The target is protein adenylyltransferase.

Target sequence: MDRLAELGDKIVPLLRPYVKKIAVFGSFARGDETPESDIDILVELKPPGQRPSLGLKWFRLEQELGRILGREVELVSESAMSPFVRPYVEKDMVLLYEEG

Starting minibinder sequence: SVRFYAGIAIERALRRGMSDEEIEDVARRQMNGYLESLEDDPEEEFDEEERREAAILIMEKIVREAERLAKQHPEYAEKVRPFRRVLRELEAQ

Here is the predicted structure of the unmutated complex.
């Protein structure tokens, strides 16, 4: 089983209630990560009213993903992504999950 | 993530000849900007205690990134202190 599929299997159950899409980007997506590398996860959130409320749960999701994966996780929402970094993220990203 | 949201601003603050006060302003602006990005849902606002907890968590990540860069670039070591000062101020509130 390839490493991206394995990653998706681990994180999708936790994120599914909140998200329309999950992608990985950064060094893990490029395949040049080290044991010290963070895992960078991009999500497209479901619309408000179609998902549970987030608030502080955002940080709890990030922490729980880190626990599951054994690494630091950087969770980024597509809507909150800076326009400055968006081209770099979109260049590297690999889709892991999309509802529907 | 703090690195992808704020990393360029943090590195620039460490590299340039910014005063401690200017670095503290950078730290606060990056923290508040990230908080605003998380408060995107008008139906689910952070209450004051939740906002403070989130601010502390974000500033911890900012300090960690500054320390990571300073480990790679020892000449930045003196410029990390203002980031830590902002964190300590948040924790004391």
């Amino acid at each position: 089983m390839d490493r991206l599929a394995e990653l998706g299997d681990k994180i999708v159950p936790l994120l599914r209630p909140y998200v329309k899409k999950i992608a990985v980007f950064g060094s893990f997506a490029r395949g040049d990560e080290t044991p010290e590398s963070d895992i960078d996860i991009l999500v497209e959130l479901k619309p408000p009213g179609q998902r549970p409320s987030l608030g502080l749960k955002w940080f709890r999701l990030e922490q729980e993903l880190g626990r599951i994966l054994g690494r630091e996780v950087e969770l980024v929402s597509e809507s909150a992504m800076s326009p400055f970094v968006r081209p770099y993220v979109e260049k590297d990203m690999v889709l892991l999950y999309e509802e529907g | 993530s703090v690195r992808f949201y704020a990393g360029i601003a943090i590195e620039r603050a460490l590299r340039r000849g910014m005063s401690d006060e200017e670095i503290e302003d950078v730290a606060r602006r990056q923290m508040n900007g990230y908080l605003e990005s998380l408060e995107d849902d008008p139906e689910e606002e952070f209450d004051e205690e939740e906002r403070r907890e989130a601010a502390i968590l974000i500033m911890e990540k900012i300090v960690r990134e500054a320390e990571r860069l300073a480990k790679q670039h020892p000449e930045y070591a003196e410029k990390v202190r203002p980031f830590r000062r902002v964190l300590r101020e948040l924790e004391a509130q």

All structures and all effects of mutation described here are computational predictions rather than measurements.

## Design 1

Binder Ala54, which grazes target Leu56 and Phe59 from helix 3, is mutated to Asp. The design ranks lower than its parent, the starting sequence, and is dropped. No reliable pose emerges, but a carboxylate is plausibly unwelcome beside these nonpolar side chains.

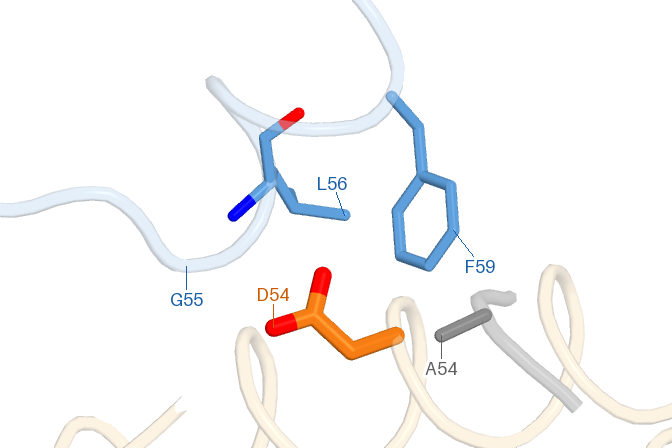
Ala54 to Asp, with the old side chain in gray, the new one in orange and target Gly55, Leu56 and Phe59 in blue. The close-ups each come from a single predicted structure, whose polar contacts are dashed; the text goes by what most predictions agree on, which may be fewer bonds.

## Design 2

Leu57 to Lys replaces a helix 3 residue resting on target Phe59. The mutation is predicted to be tolerated, and the parent stays. Lys57 finds no stable partner and binder Glu44 leaves target Ser53, so neither original contact appears essential.

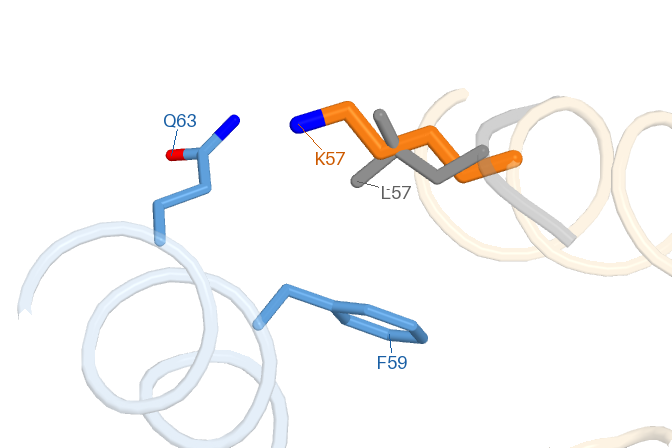
Leu57 to Lys, with target Phe59 and Gln63.

## Design 3

Glu50 to Arg reverses a charge in helix 3 where it meets target Leu56. Predicted affinity falls, and the parent is kept. The binder cannot be placed reliably, leaving it unclear whether charge or bulk is responsible.

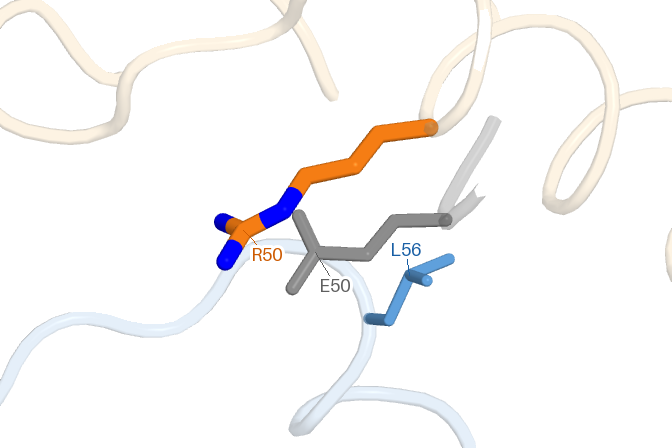
Glu50 to Arg, with target Leu56.

## Design 4

Lys61 to Ala truncates a helix 3 side chain salt-bridged to target Glu62. The design scores level with the parent and is not adopted. The bridge disappears, while binder Phe4 trades target Asp40 for Val89 and a backbone hydrogen bond with Ser82. The bridge may be dispensable, or these gains may offset it.

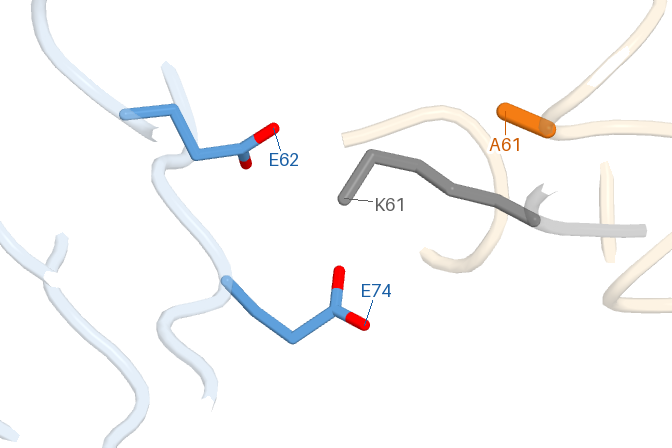
Lys61 to Ala, with target Glu62 and Glu74.

## Design 5

Phe4 to Tyr is paired with Glu44 to Asp. Phe4, in helix 1, lies against target Phe25 and Asp40, and the loop residue Glu44 touches target Ser53. The design ranks higher and becomes the parent.

Tyr4 keeps both neighbors, adds target Val76, hydrogen-bonds to Asp40 and pairs its backbone with that of Ser82. Asp44 forms a salt bridge with target Arg51 and a hydrogen bond to the Leu54 backbone, and binder Arg3 gains a salt bridge to target Glu74. Both the added hydroxyl and the shorter acid may improve polar pairing, but their contributions cannot be separated.

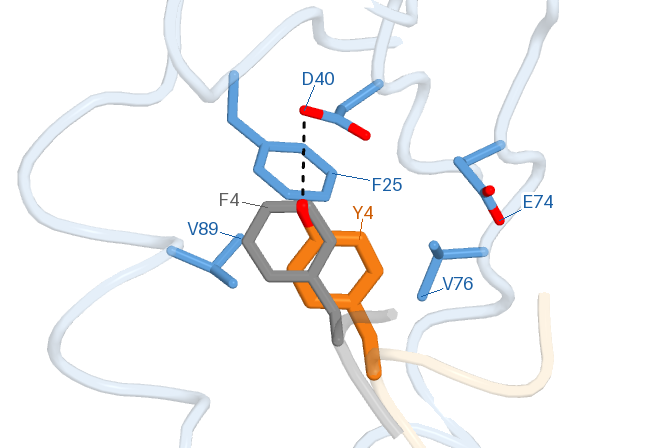
Phe4 to Tyr, with target Phe25, Asp40 and Val76.

## Design 6

Phe46 to Leu shrinks a binder loop residue covering target Gly55 and Leu56. Predicted affinity is essentially unchanged, so Phe46 remains. Leu46 holds only Gly55, and a new contact between binder Tyr34 and target Phe59 perhaps compensates.

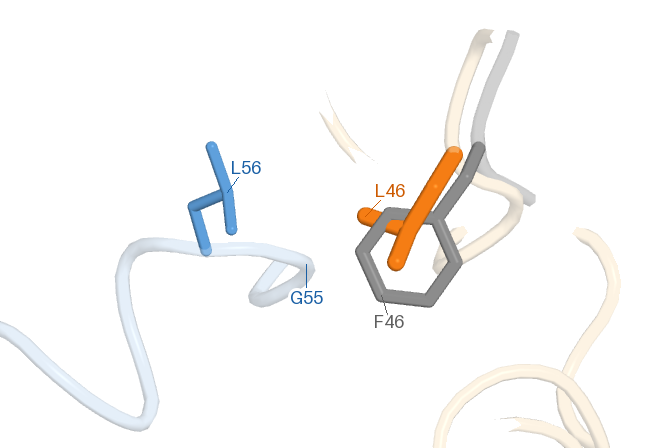
Phe46 to Leu, with target Gly55 and Leu56.

## Design 7

Tyr4 to Glu and Phe46 to Glu exchange two binder aromatics for acids. Tyr4 engages target Phe25, Asp40, Val76 and Ser82, while Phe46 covers target Gly55 and Leu56. The design scores far below the parent and is discarded. It has no dependable pose; likely causes are lost ring packing at either site and repulsion from target Asp40.

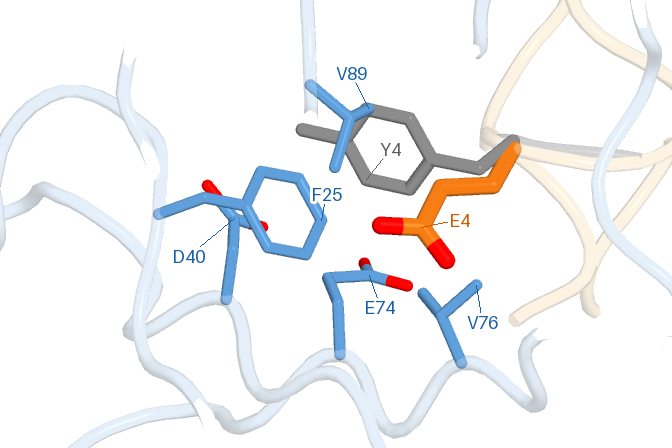
Tyr4 to Glu, overlaid on the parent's pose, with target Phe25, Asp40 and Val76.

## Design 8

Tyr4 to Asp changes the ring beside target Phe25 and Asp40, and Lys61 to Arg changes a partner of target Phe59 and Glu62. Together they are predicted to be damaging, and neither is kept.

The binder shifts, leaving Asp4 without a lasting contact and detaching its Ser1 from target Glu74 and Leu75. Arg61 preserves the Glu62 salt bridge and reaches Glu74, which makes position 4 the likelier, though unproven, cause.

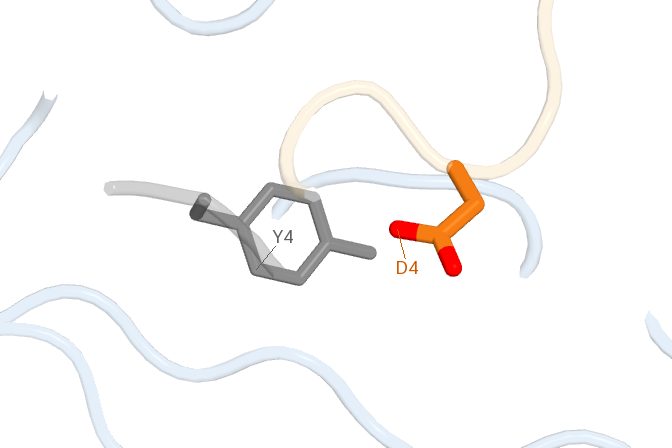
Tyr4 to Asp, with the parent overlaid on the new pose and no target residue near enough to draw.

## Design 9

Tyr4 to Phe removes the hydroxyl at target Asp40, while Ser37 to Ile enlarges a helix 2 residue skimming target Ala80. The design ranks lower, and the parent stands. The pose is uncertain, so a lost hydrogen bond and crowding by isoleucine both remain possible.

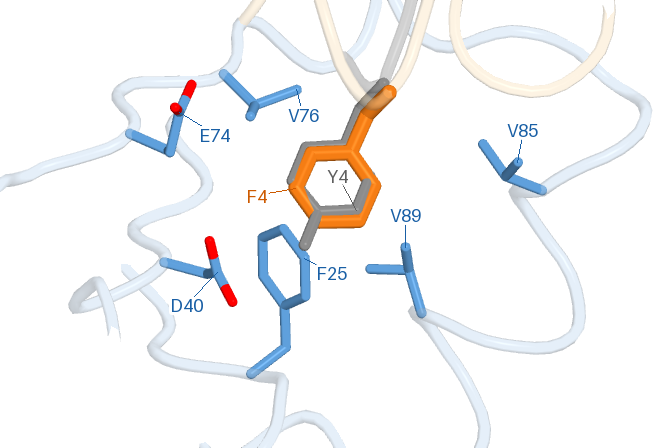
Tyr4 to Phe, with target Phe25, Asp40 and Val76.

## Design 10

Ile8 to Val trims a helix 1 residue lying against target Phe84 and Val85. The ranking hardly moves, and the parent is retained. Val8 only brushes that pair while binder Tyr4 picks up Val85, suggesting that close packing from position 8 matters little.

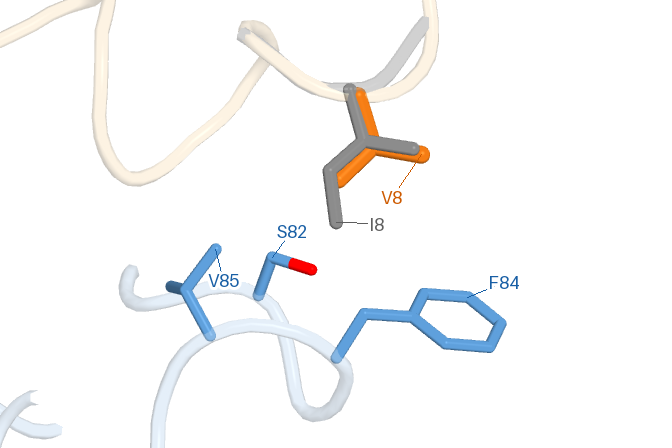
Ile8 to Val, with target Ser82, Phe84 and Val85.

## Design 11

Tyr4 to Gln alone replaces the binder ring that contacts target Phe25, Asp40 and Val76. Predicted affinity falls, so tyrosine stays. Gln4 touches only Phe25, and binder Ser1 and Tyr34 lose hydrogen bonds to target Leu75 and Trp58, respectively. A flexible amide apparently cannot supply tyrosine's combination of broad packing and a well-placed hydroxyl.

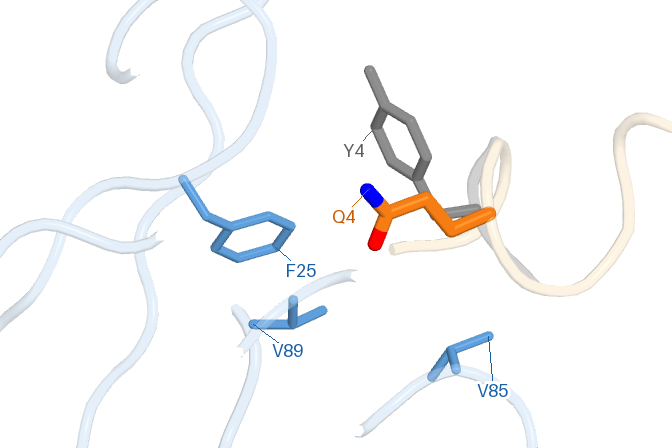
Tyr4 to Gln, with the parent overlaid on the new pose beside target Phe25, Val85 and Val89.

## Design 12

Pro42 to Phe alters the end of helix 2, where proline has no consistent target contact. The design scores far above the parent and replaces it.

Phe42 nestles against target Leu45, Leu54, Gly55 and Trp58, and its backbone hydrogen-bonds to Arg51. Nearby, binder Asp41 gains hydrogen bonds to target Ser77 and Ser79, and binder Glu43 meets target Pro48. Filling this hydrophobic site probably outweighs the losses, which include hydrogen bonds from binder Tyr4 and Tyr34 to target Ser82 and Trp58.

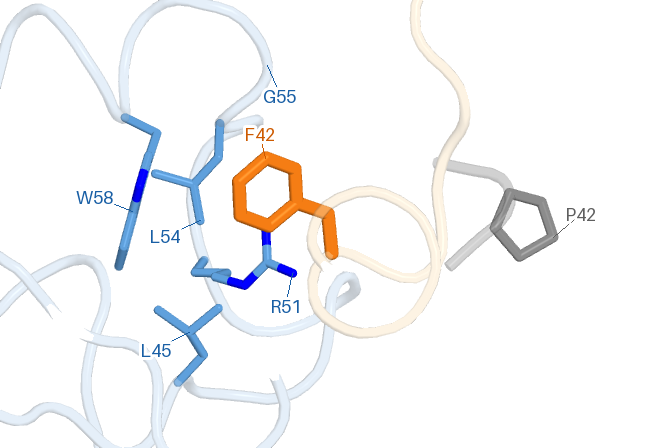
Pro42 to Phe, with the parent overlaid on the new pose beside target Leu45, Arg51, Leu54 and Trp58.

## Design 13

Glu43 to Gly removes the binder loop side chain touching target Pro48. The mutation is predicted to be tolerated but is not carried forward. Gly43 scarcely reaches Pro48, implying that this contact is peripheral.

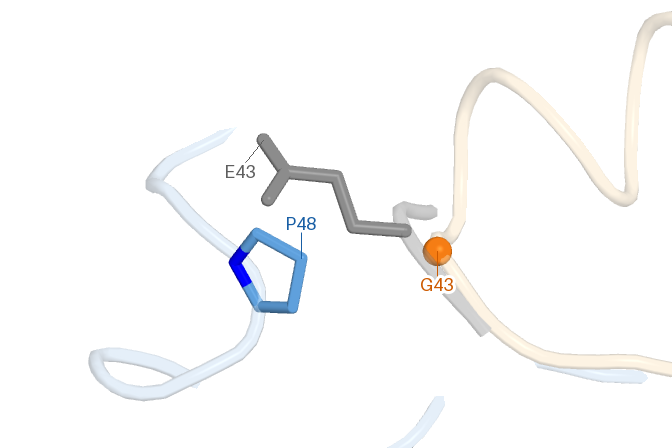
Glu43 to Gly, with target Pro48.

## Design 14

Glu53 to Arg reverses a helix 3 charge next to target Leu56. The design ranks alongside the parent, which stays. Arg53 still leans on Leu56, probably because either side chain can pack through its methylene groups.

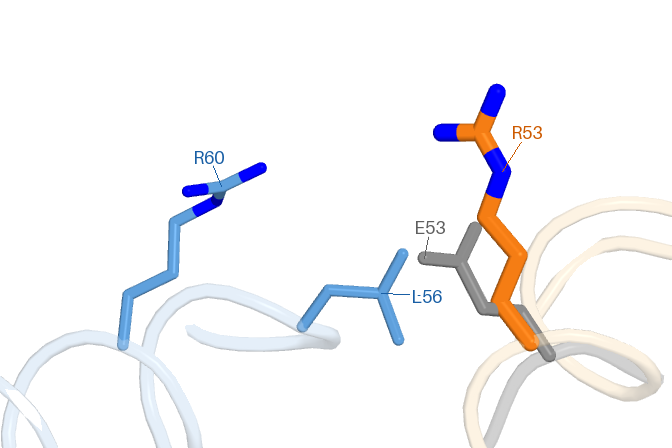
Glu53 to Arg, with target Leu56 and Arg60.

## Design 15

Glu50 to Asp shortens another binder neighbor of target Leu56. The design scores below the parent and is set aside. Asp50 still touches Leu56, so the contacts do not explain the drop. Since Arg also ranks lower here, glutamate's reach, charge and helix preference may matter in combination.

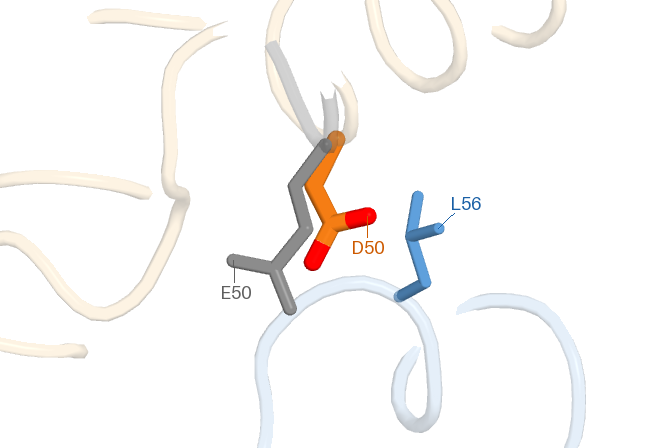
Glu50 to Asp, with target Leu56.

## Design 16

Phe42 to Leu, at the site lined by target Leu45, Leu54, Gly55 and Trp58, accompanies Glu50 to Asp beside target Leu56. Predicted affinity falls, and both are rejected. Leu42 keeps Leu54, Trp58 and the hydrogen bond to target Arg51 but loses Leu45 and Gly55. It may fill the site less well, although Asp50, still against Leu56, lowers the ranking by itself.

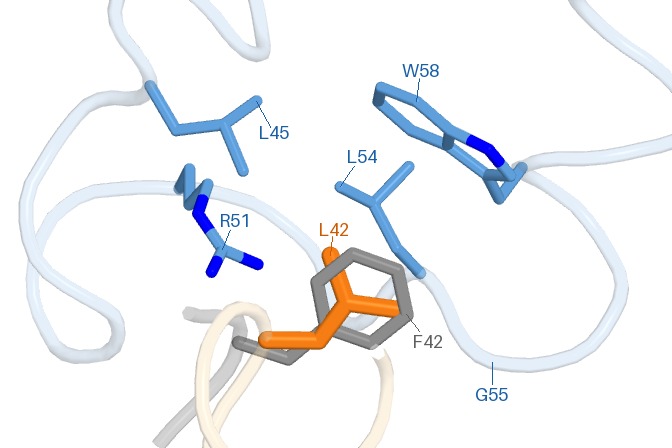
Phe42 to Leu, with target Leu45, Leu54, Gly55 and Trp58.

## Design 17

Ala54 to Arg lengthens a small helix 3 residue seated on target Phe59. The mutation is predicted to be severely damaging, and alanine stays. Arg54 spreads over target Gly55, Leu56 and Phe59, while binder Phe46 loses Gly55 and Leu56. Arginine seems to displace that ring; together with the Asp result, this suggests a site suited to a small, uncharged residue.

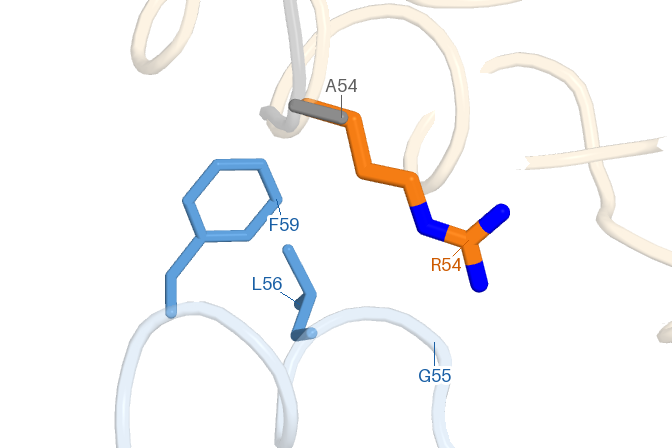
Ala54 to Arg, with target Gly55, Leu56 and Phe59.

## Design 18

Ile8 to Pro changes a helix 1 residue that now only grazes target Phe84. Predicted affinity rises, and the mutation is kept. Pro8 makes no persistent contact, but binder Tyr34 regains its hydrogen bond to target Trp58. Local contacts do not explain the gain; proline may act indirectly by reshaping helix 1.

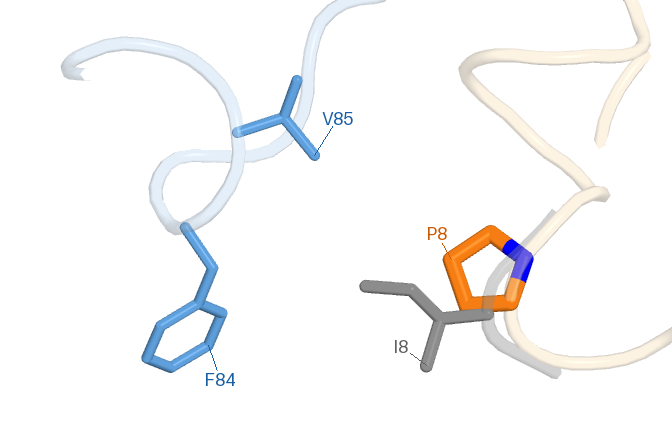
Ile8 to Pro, with target Phe84 and Val85.

## Final design and target preferences

Design 18 is the best overall and ranks far higher than the start, with a confidently predicted interface. It carries Phe4 to Tyr, Ile8 to Pro, Pro42 to Phe and Glu44 to Asp.

Final sequence: SVRYYAGPAIERALRRGMSDEEIEDVARRQMNGYLESLEDDFEDEFDEEERREAAILIMEKIVREAERLAKQHPEYAEKVRPFRRVLRELEAQ

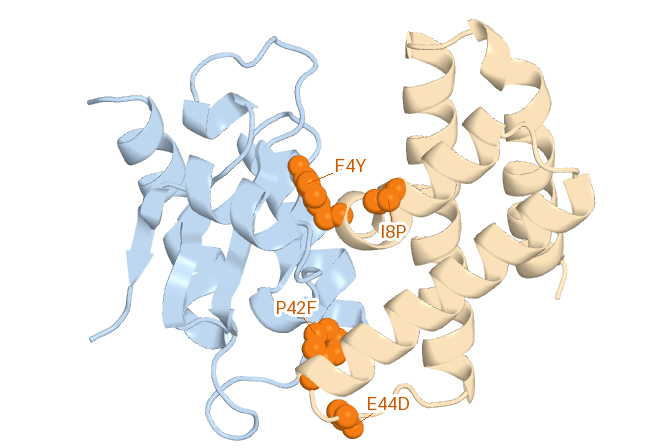
The final complex, with the target in pale blue, the binder in pale orange and the mutated side chains as orange spheres.

The predictions favor two aromatic anchors on the binder: Phe42 in the hydrophobic site formed by target Leu45, Leu54 and Trp58, and Tyr4 against target Phe25 and Val76 with a hydrogen bond to Asp40. Across target Gly55, Leu56 and Phe59, they favor a hydrophobic residue at binder position 46, a small Ala at 54 and Glu at 50. Polar contacts from binder Ser1, Arg3 and Asp41 flank the anchors but are not tested directly.

Binder positions 43, 53, 57 and 61 tolerate the single mutations tried, and position 8 favors Pro without needing a target contact. The predictions argue against replacing Tyr4 with an acid or amide, placing Asp or Arg at 50, and introducing charged or bulky side chains at 54.